# Designing an antibody Fv against a plant 14-3-3 protein

The target is a 14-3-3 domain-containing protein from Lithocarpus litseifolius, and the sequence used may be just one domain of it. The site is mostly helical, mixing charged and hydrophobic side chains, with a loop at one edge.

Target sequence: MAVAASAREENVYMGKLAEQAQRYEEMVEFMEKVSAAVKSKELTIEERNLLSVAYKNVIGARRALWRIISSIE

Starting antibody Fv: VH: EVKLVESGGGLVQPGGSLRLSCATSGFDFDSYFMAWVRQPPGKALEWLAFIENFILDDTTDYSASVKGRFTISRDNSQSILYLQMNTLRAEDSATYYCARMRVVTGPLDYWGQGTLVTVSA VL: QVLMTQTPLSLPVSLGDQASISCRSSQSVLSSIASFDPEWYLQKPGQSPKLLIYKVSNRFSGVPDRFSGSGSGTDFTLKISRVEAEDLGVYYCFQSFPNPFTFGGGTKLEIK

A model of the two together, with the target as the first chain:
Amino acid sequence: MAVAASAREENVYMGKLAEQAQRYEEMVEFMEKVSAAVKSKELTIEERNLLSVAYKNVIGARRALWRIISSIE
Amino acid sequence: EVKLVESGGGLVQPGGSLRLSCATSGFDFDSYFMAWVRQPPGKALEWLAFIENFILDDTTDYSASVKGRFTISRDNSQSILYLQMNTLRAEDSATYYCARMRVVTGPLDYWGQGTLVTVSA
Amino acid sequence: QVLMTQTPLSLPVSLGDQASISCRSSQSVLSSIASFDPEWYLQKPGQSPKLLIYKVSNRFSGVPDRFSGSGSGTDFTLKISRVEAEDLGVYYCFQSFPNPFTFGGGTKLEIK
Repeated sequence: MAVAASAREENVYMGKLAEQAQRYEEMVEFMEKVSAAVKSKELTIEERNLLSVAYKNVIGARRALWRIISSIE
Repeated sequence: EVKLVESGGGLVQPGGSLRLSCATSGFDFDSYFMAWVRQPPGKALEWLAFIENFILDDTTDYSASVKGRFTISRDNSQSILYLQMNTLRAEDSATYYCARMRVVTGPLDYWGQGTLVTVSA
Repeated sequence: QVLMTQTPLSLPVSLGDQASISCRSSQSVLSSIASFDPEWYLQKPGQSPKLLIYKVSNRFSGVPDRFSGSGSGTDFTLKISRVEAEDLGVYYCFQSFPNPFTFGGGTKLEIK
């Protein structure tokens, strides 16, 4: 089992689960807890990639939804 | 103890330029989106621009009212947000606020005290 | 563009009254994935705005529980169960995503 940093590792794991479930708003919530635990320069490559995936999917989904809503008026 | 402090406002002639600064402390600046919002005297708040965090390569977006005239930027090493305002018009007269933006969810959770810009006709 | 229409424009109250402020969006705001759900801000006289409520009903840190948000679709409400002097000021609803982000016109909560 994880050491004193187990909350950070647990949030990374939960972020990956949220990604698999395509629940990107939840993925952002978990990965933001990871980001809050350390300074930006201390993030691992994996953590940065997960944050990027989470952000891009939430932003992309919102923009796609807005295009649909805007076409209906 | 999140702090945001705007500076650089003042009196400027139409067509002129100003650069606003927002000095920040008490949070990991790189990791947050940041925004500029203005409020003309006696009127409602108006969102102007945001800049994304370092994960999204500081990508910017603007309202139509300022696109092409204003440039939002950030210095992550100094934790300072900027707004370069060019081709100023009388309707740009307002108090300008910087705000910290919760990533992708949009709430502007901490605001500065504002800096006044007056564009005299 | 999403228009946010607030009513009333002015809401005179006595201290201790319940207050209710309405915000109507021109577009339906349906889900957490869309994050079109409005936020509520209070701007006290001479001060910068402060976040009160996000995602319709979540109180921001330090916001008293006498503030509550509710609503769905196009109609959203901020309620204050017992108005205190520190609650006076102008309340704004706000739609973030999509661009442009838009504030409502404001509701001034003031003493009768």

Binder residues are always marked heavy or light, and unmarked residues belong to the target. Numbering runs sequentially along each chain rather than by an antibody scheme. All structures and binding effects here are computed estimates that experiments would have to confirm.

1. What does heavy Ser31Glu + light Ser32Asn do to the starting design? Heavy Ser31, in CDR-H1, grazes target Ser35 and Ser40, while light Ser32, in CDR-L1, has no stable contact. The pair is disfavored by the calculation and dropped. Heavy Glu31 hydrogen-bonds to Ser40 and light Asn32 stays unengaged, but light Val2 and light Gln27 lose their packing against Trp66. That loss may outweigh the new bonds, though neither change can be blamed alone.

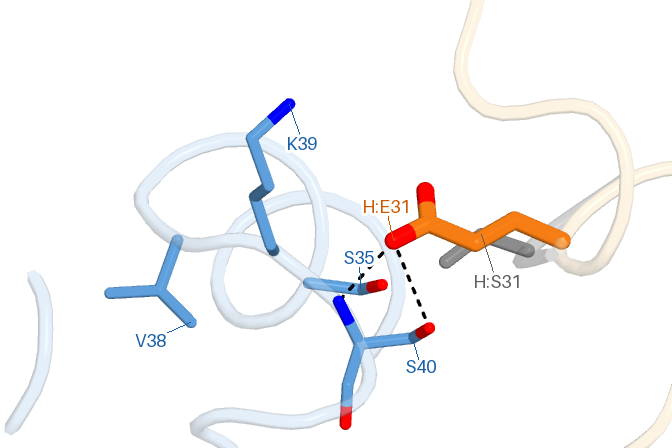
Heavy Ser31Glu is shown with the old side chain in gray, the new one in orange and target Ser35, Val38, Lys39 and Ser40 in blue. Here and below, any dashes link polar atoms that lie close in one sampled model; the text follows the consensus of the predictions, so the two can differ.

2. How does light Pro98Tyr fare in CDR-L3, where the proline only brushes Trp66? Predicted binding is about the same, so proline stays. The tyrosine ring lies against Trp66 and Ile69, but this added hydrophobic contact brings no clear advantage.

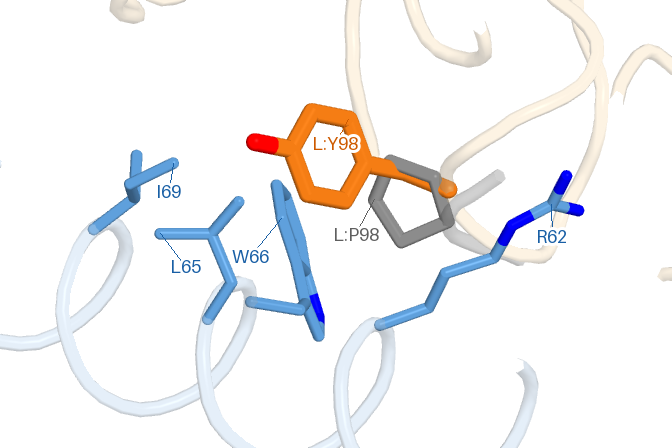
Light Pro98Tyr is shown with target Arg62, Leu65, Trp66 and Ile69.

3. What follows from heavy Ile55Gly? This CDR-H2 isoleucine nestles among Arg48, Leu51, Ser52 and Tyr55. The change is predicted to weaken binding greatly and is discarded. The variant cannot be placed reliably on the target. Glycine probably removes a hydrophobic anchor and loosens the loop.

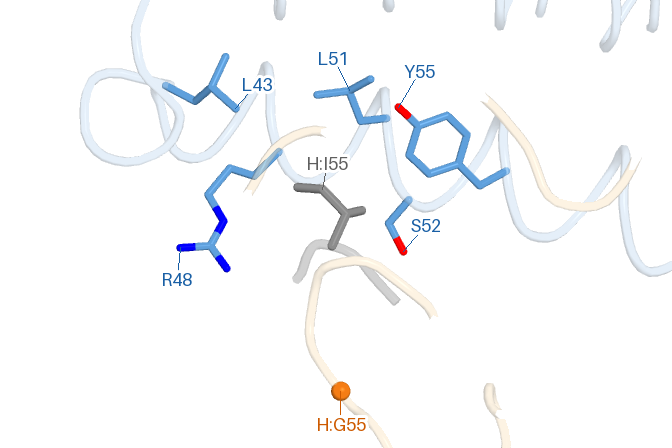
Heavy Ile55Gly is overlaid on the earlier pose beside target Arg48, Leu51, Ser52 and Tyr55.

4. What happens with heavy Val103Thr in CDR-H3, where valine rests against Tyr55? The calculation shows no real preference, and valine remains. Threonine gives up that contact and only skims Glu32. Its similar size, along with new packing elsewhere against Arg62 and Ile69, may make it tolerable.

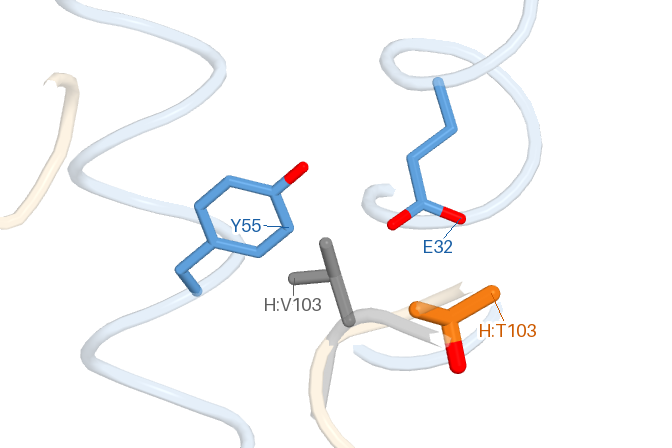
Heavy Val103Thr appears with target Glu32 and Tyr55.

5. Does light Phe97Tyr matter, given that this CDR-L3 ring scarcely reaches Arg62? The modelled interface holds level, and the change is not kept. Tyrosine hydrogen-bonds to the Arg62 backbone and packs against Arg62 and Trp66. Those gains may be cancelled as heavy Val104 leaves Val28 and light Lys55 loses its salt bridge to Glu29.

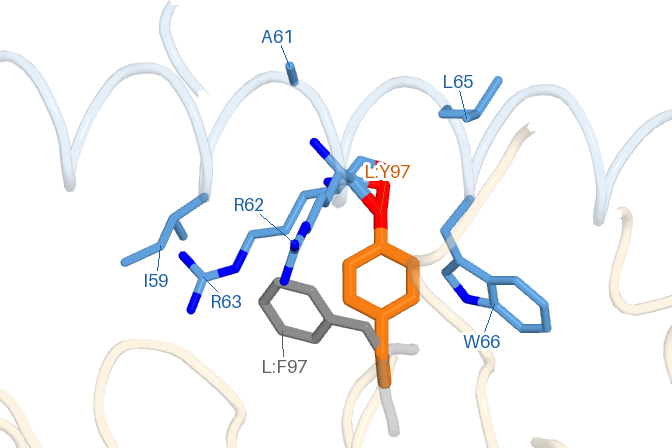
Light Phe97Tyr is drawn with target residues including Arg62, Leu65 and Trp66.

6. What about light Ser35Thr? This CDR-L1 serine hydrogen-bonds to Glu25 and Arg62 and leans on the latter. Predicted binding hardly moves, so serine stays. Threonine makes no lasting contact, which suggests that the serine's bonds contribute little, as is common when water can replace them.

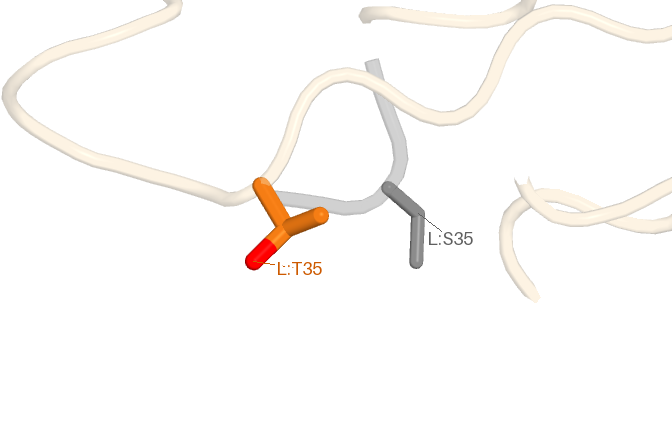
Light Ser35Thr is shown with the old binder overlaid on the new pose and no target residue near enough to draw.

7. What comes of heavy Asp28Asn in CDR-H1, where aspartate hydrogen-bonds to the Ser40 backbone? The modelled interface improves, making this the best design so far. Asparagine bonds to the backbone of Ser35, Ala36 and Val38, while heavy Asn53 gains a hydrogen bond to Tyr55 and heavy Arg102 settles against Glu32. A neutral side chain probably suits the backbone carbonyls here better than a negative one.

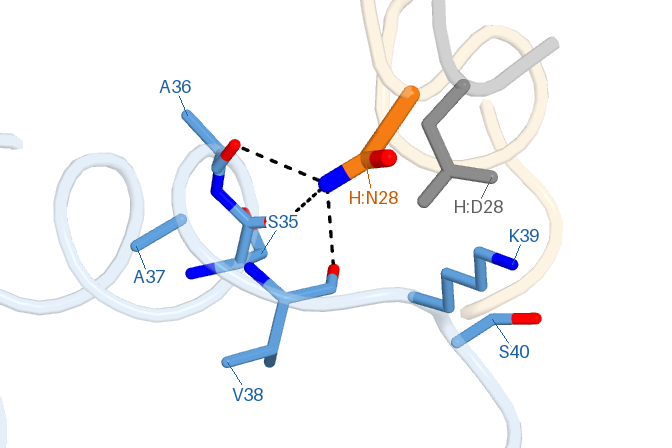
Heavy Asp28Asn is shown along target Ser35 to Ser40.

8. How does heavy Asn28Thr compare, replacing the amide that bonds to Ser35, Ala36 and Val38? The calculation rates the two about equally, and asparagine is retained. Threonine keeps the Val38 backbone bond and packs against Lys39, so neutrality may matter more than any exact bonding pattern.

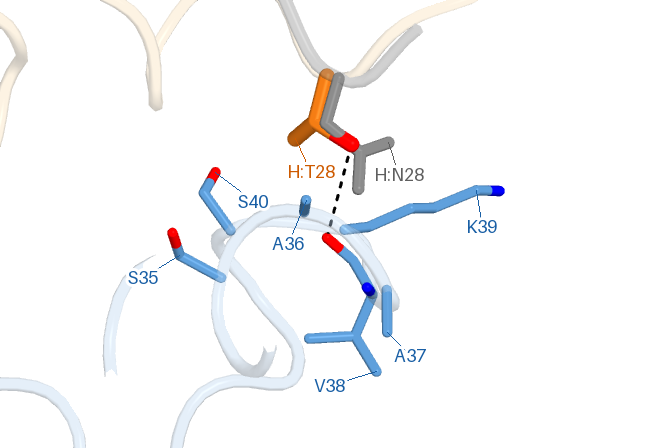
Heavy Asn28Thr appears beside target Ser35 to Ser40.

9. What is the effect of light Phe97Val + light Pro98Leu? At this point the phenylalanine touches Arg62 and Trp66, and the proline touches Trp66. The pair is favored by the calculation and joins heavy Asn28 in the best design so far. Valine keeps the Arg62 contact, leucine covers Leu65 and Trp66, and light Lys55 gains a salt bridge to Glu25. Aliphatic side chains may fit this hydrophobic helix face well, but neither change is tested alone.

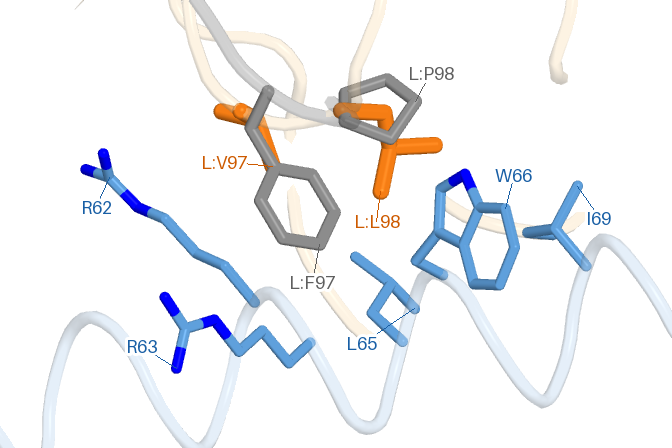
Light Phe97Val + light Pro98Leu is shown with target Arg62, Leu65, Trp66 and Ile69.

10. Where does heavy Thr105Lys + light Val97Glu lead? The CDR-H3 threonine lies against Glu29, and the valine against Arg62. The modelled interface deteriorates, so both changes are dropped. Lysine touches Glu29 without a salt bridge, while glutamate pairs with Arg62 but sits near the like-charged Glu25. Light Lys55 also loses its bridge to Glu29. Repulsion may contribute, although the two changes cannot be separated.

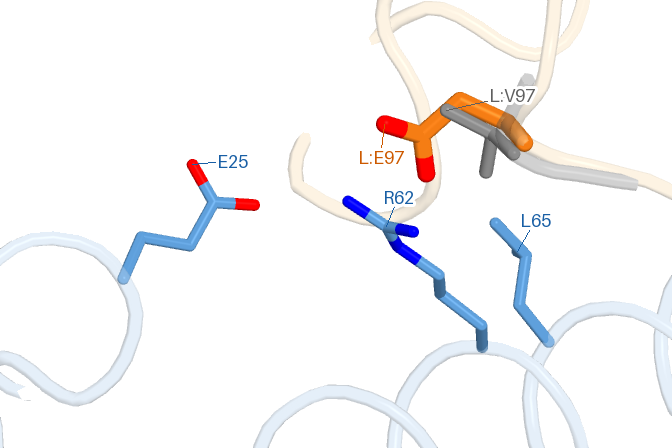
Light Val97Glu is drawn with target Glu25, Arg62 and Leu65.

11. How does the design respond to heavy Tyr32Ala + light Lys55Ser? The CDR-H1 tyrosine contacts Ala36, and the CDR-L2 lysine forms salt bridges with Glu25 and Glu29. This step is predicted to weaken binding and is set aside. Neither short replacement holds a target contact, so lost packing, lost charge pairing or both could be responsible.

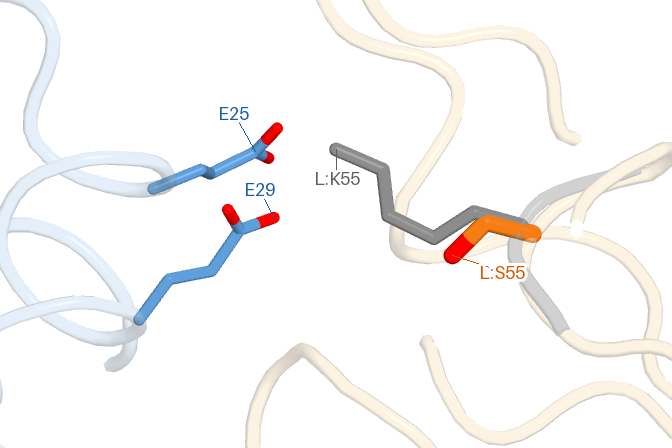
Light Lys55Ser appears with target Glu25 and Glu29.

12. What does heavy Val103Gln bring? The valine now packs against Tyr55 and bonds through its backbone to Glu32. Glutamine is strongly disfavored by the calculation, and valine stays. The new side chain lies against Glu32, which heavy Arg102 no longer touches. Since threonine gives up Tyr55 without penalty in step 4, the likelier problem is glutamine's length disturbing its neighbors.

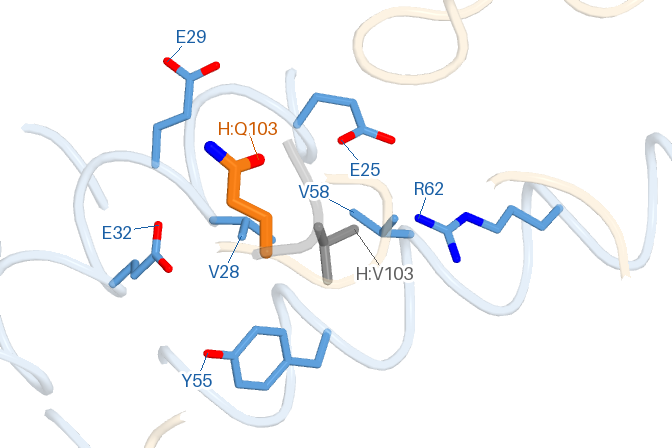
Heavy Val103Gln is shown among target residues including Val28, Glu32, Tyr55 and Val58.

13. What if heavy Thr105Gly replaces the side chain resting on Glu29? The modelled interface deteriorates sharply, so threonine is kept. Glycine only grazes Arg62, heavy Val104 comes off Glu29, and light Val97 comes off Arg62. Added flexibility may unsettle CDR-H3.

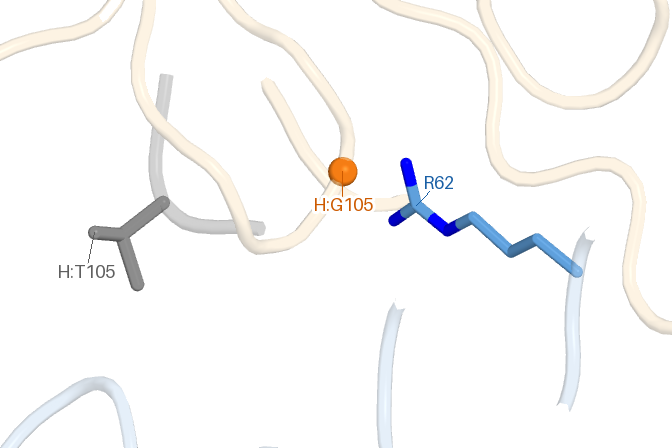
Heavy Thr105Gly is shown near target Arg62, with the old binder overlaid on the new pose.

14. Does light Ile33Tyr make a difference in CDR-L1, where isoleucine just reaches Leu65? Predicted binding is essentially unchanged, and isoleucine remains. Tyrosine packs against Leu65 and heavy Thr105 gains a hydrogen bond to Glu32. The contacts do not explain why no benefit follows.

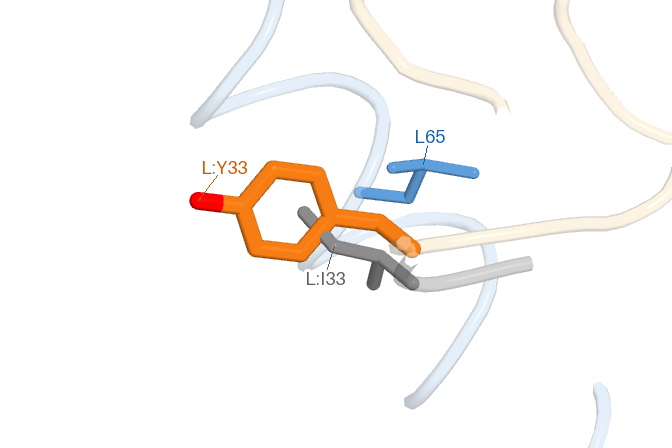
Light Ile33Tyr appears beside target Leu65.

15. What results from heavy Tyr32Gln, which swaps the ring lying on Ala36 for an amide? It is disfavored by the calculation and left out. Glutamine finds no steady partner, heavy Ile55 loses Tyr55, and heavy Arg102 loses Glu32. This single change suggests that the ring both contacts the target and supports neighboring binder loops.

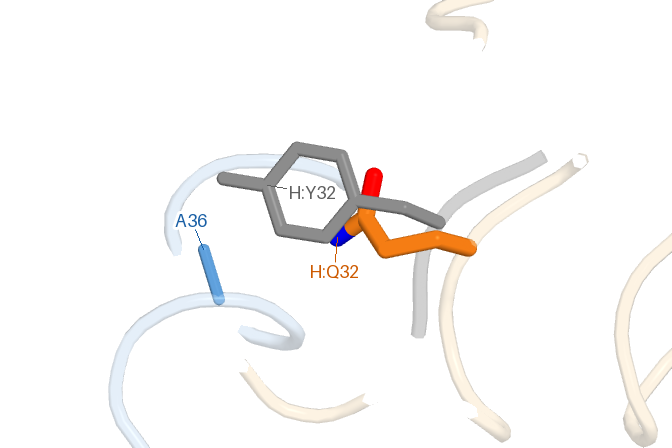
Heavy Tyr32Gln is drawn with target Ala36.

16. How does heavy Asn28Tyr turn out, with asparagine now bonded to the backbone of Ser35 and Val38? The change is predicted to strengthen binding and enters the best design so far. Tyrosine spreads across Ala36, Ala37, Val38 and Lys39, and light Leu98 reaches Ile69. Broad packing by a neutral ring seems to be worth more here than the hydrogen bonds it replaces.

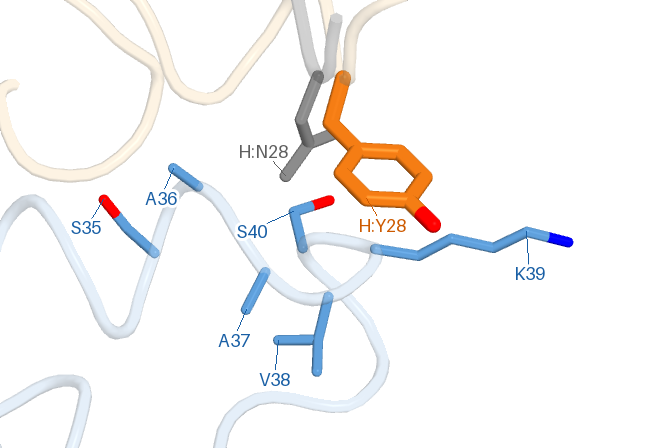
Heavy Asn28Tyr is shown along target Ser35 to Ser40.

17. What happens with heavy Arg102Ser in CDR-H3, where arginine lies against Glu32? The change is predicted to weaken binding severely and is not adopted. Serine makes no stable contact and the binder shifts, losing hydrogen bonds to Ser40 and Tyr55 while gaining packing against Trp66. The long, positive arginine probably helps orient the binder on this acidic helix.

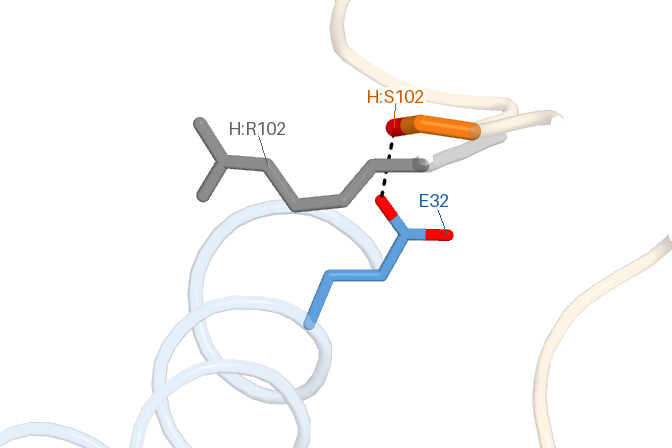
Heavy Arg102Ser appears with target Glu32.

The best design overall comes from step 16 and carries heavy Asp28Tyr + light Phe97Val + light Pro98Leu. The calculation strongly favors it over the start and models its interface with confidence.

Final design: VH: EVKLVESGGGLVQPGGSLRLSCATSGFYFDSYFMAWVRQPPGKALEWLAFIENFILDDTTDYSASVKGRFTISRDNSQSILYLQMNTLRAEDSATYYCARMRVVTGPLDYWGQGTLVTVSA VL: QVLMTQTPLSLPVSLGDQASISCRSSQSVLSSIASFDPEWYLQKPGQSPKLLIYKVSNRFSGVPDRFSGSGSGTDFTLKISRVEAEDLGVYYCFQSVLNPFTFGGGTKLEIK

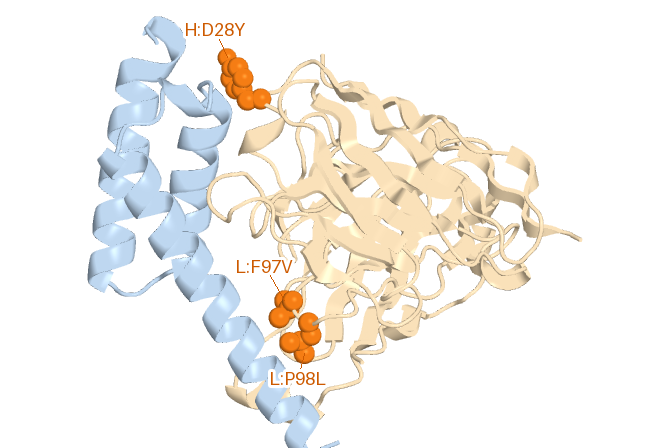
The whole final complex is shown with the target in pale blue, the binder in pale orange and the side chains that differ from the start as orange spheres.

For this target, the predictions favor a neutral residue at heavy position 28, with tyrosine the best of those tried, covering Ala36 to Lys39. They also favor the aliphatic pair light Val97 and light Leu98 along Arg62, Leu65, Trp66 and Ile69. The interface appears to rely on hydrophobic heavy Ile55 near Leu51 and Tyr55, aromatic heavy Tyr32, and long, basic heavy Arg102 at Glu32. Heavy position 103 is best kept compact, and light Lys55 plausibly complements Glu25 and Glu29, though it is never changed alone.

The predictions argue against glycine at heavy positions 55 and 105, glutamine at heavy positions 32 and 103, and serine at heavy position 102. Less certainly, they discourage negative charge near Glu25 or the Ser40 loop. Extra contacts alone often leave predicted binding unchanged, so each gain needs weighing against what shifts elsewhere.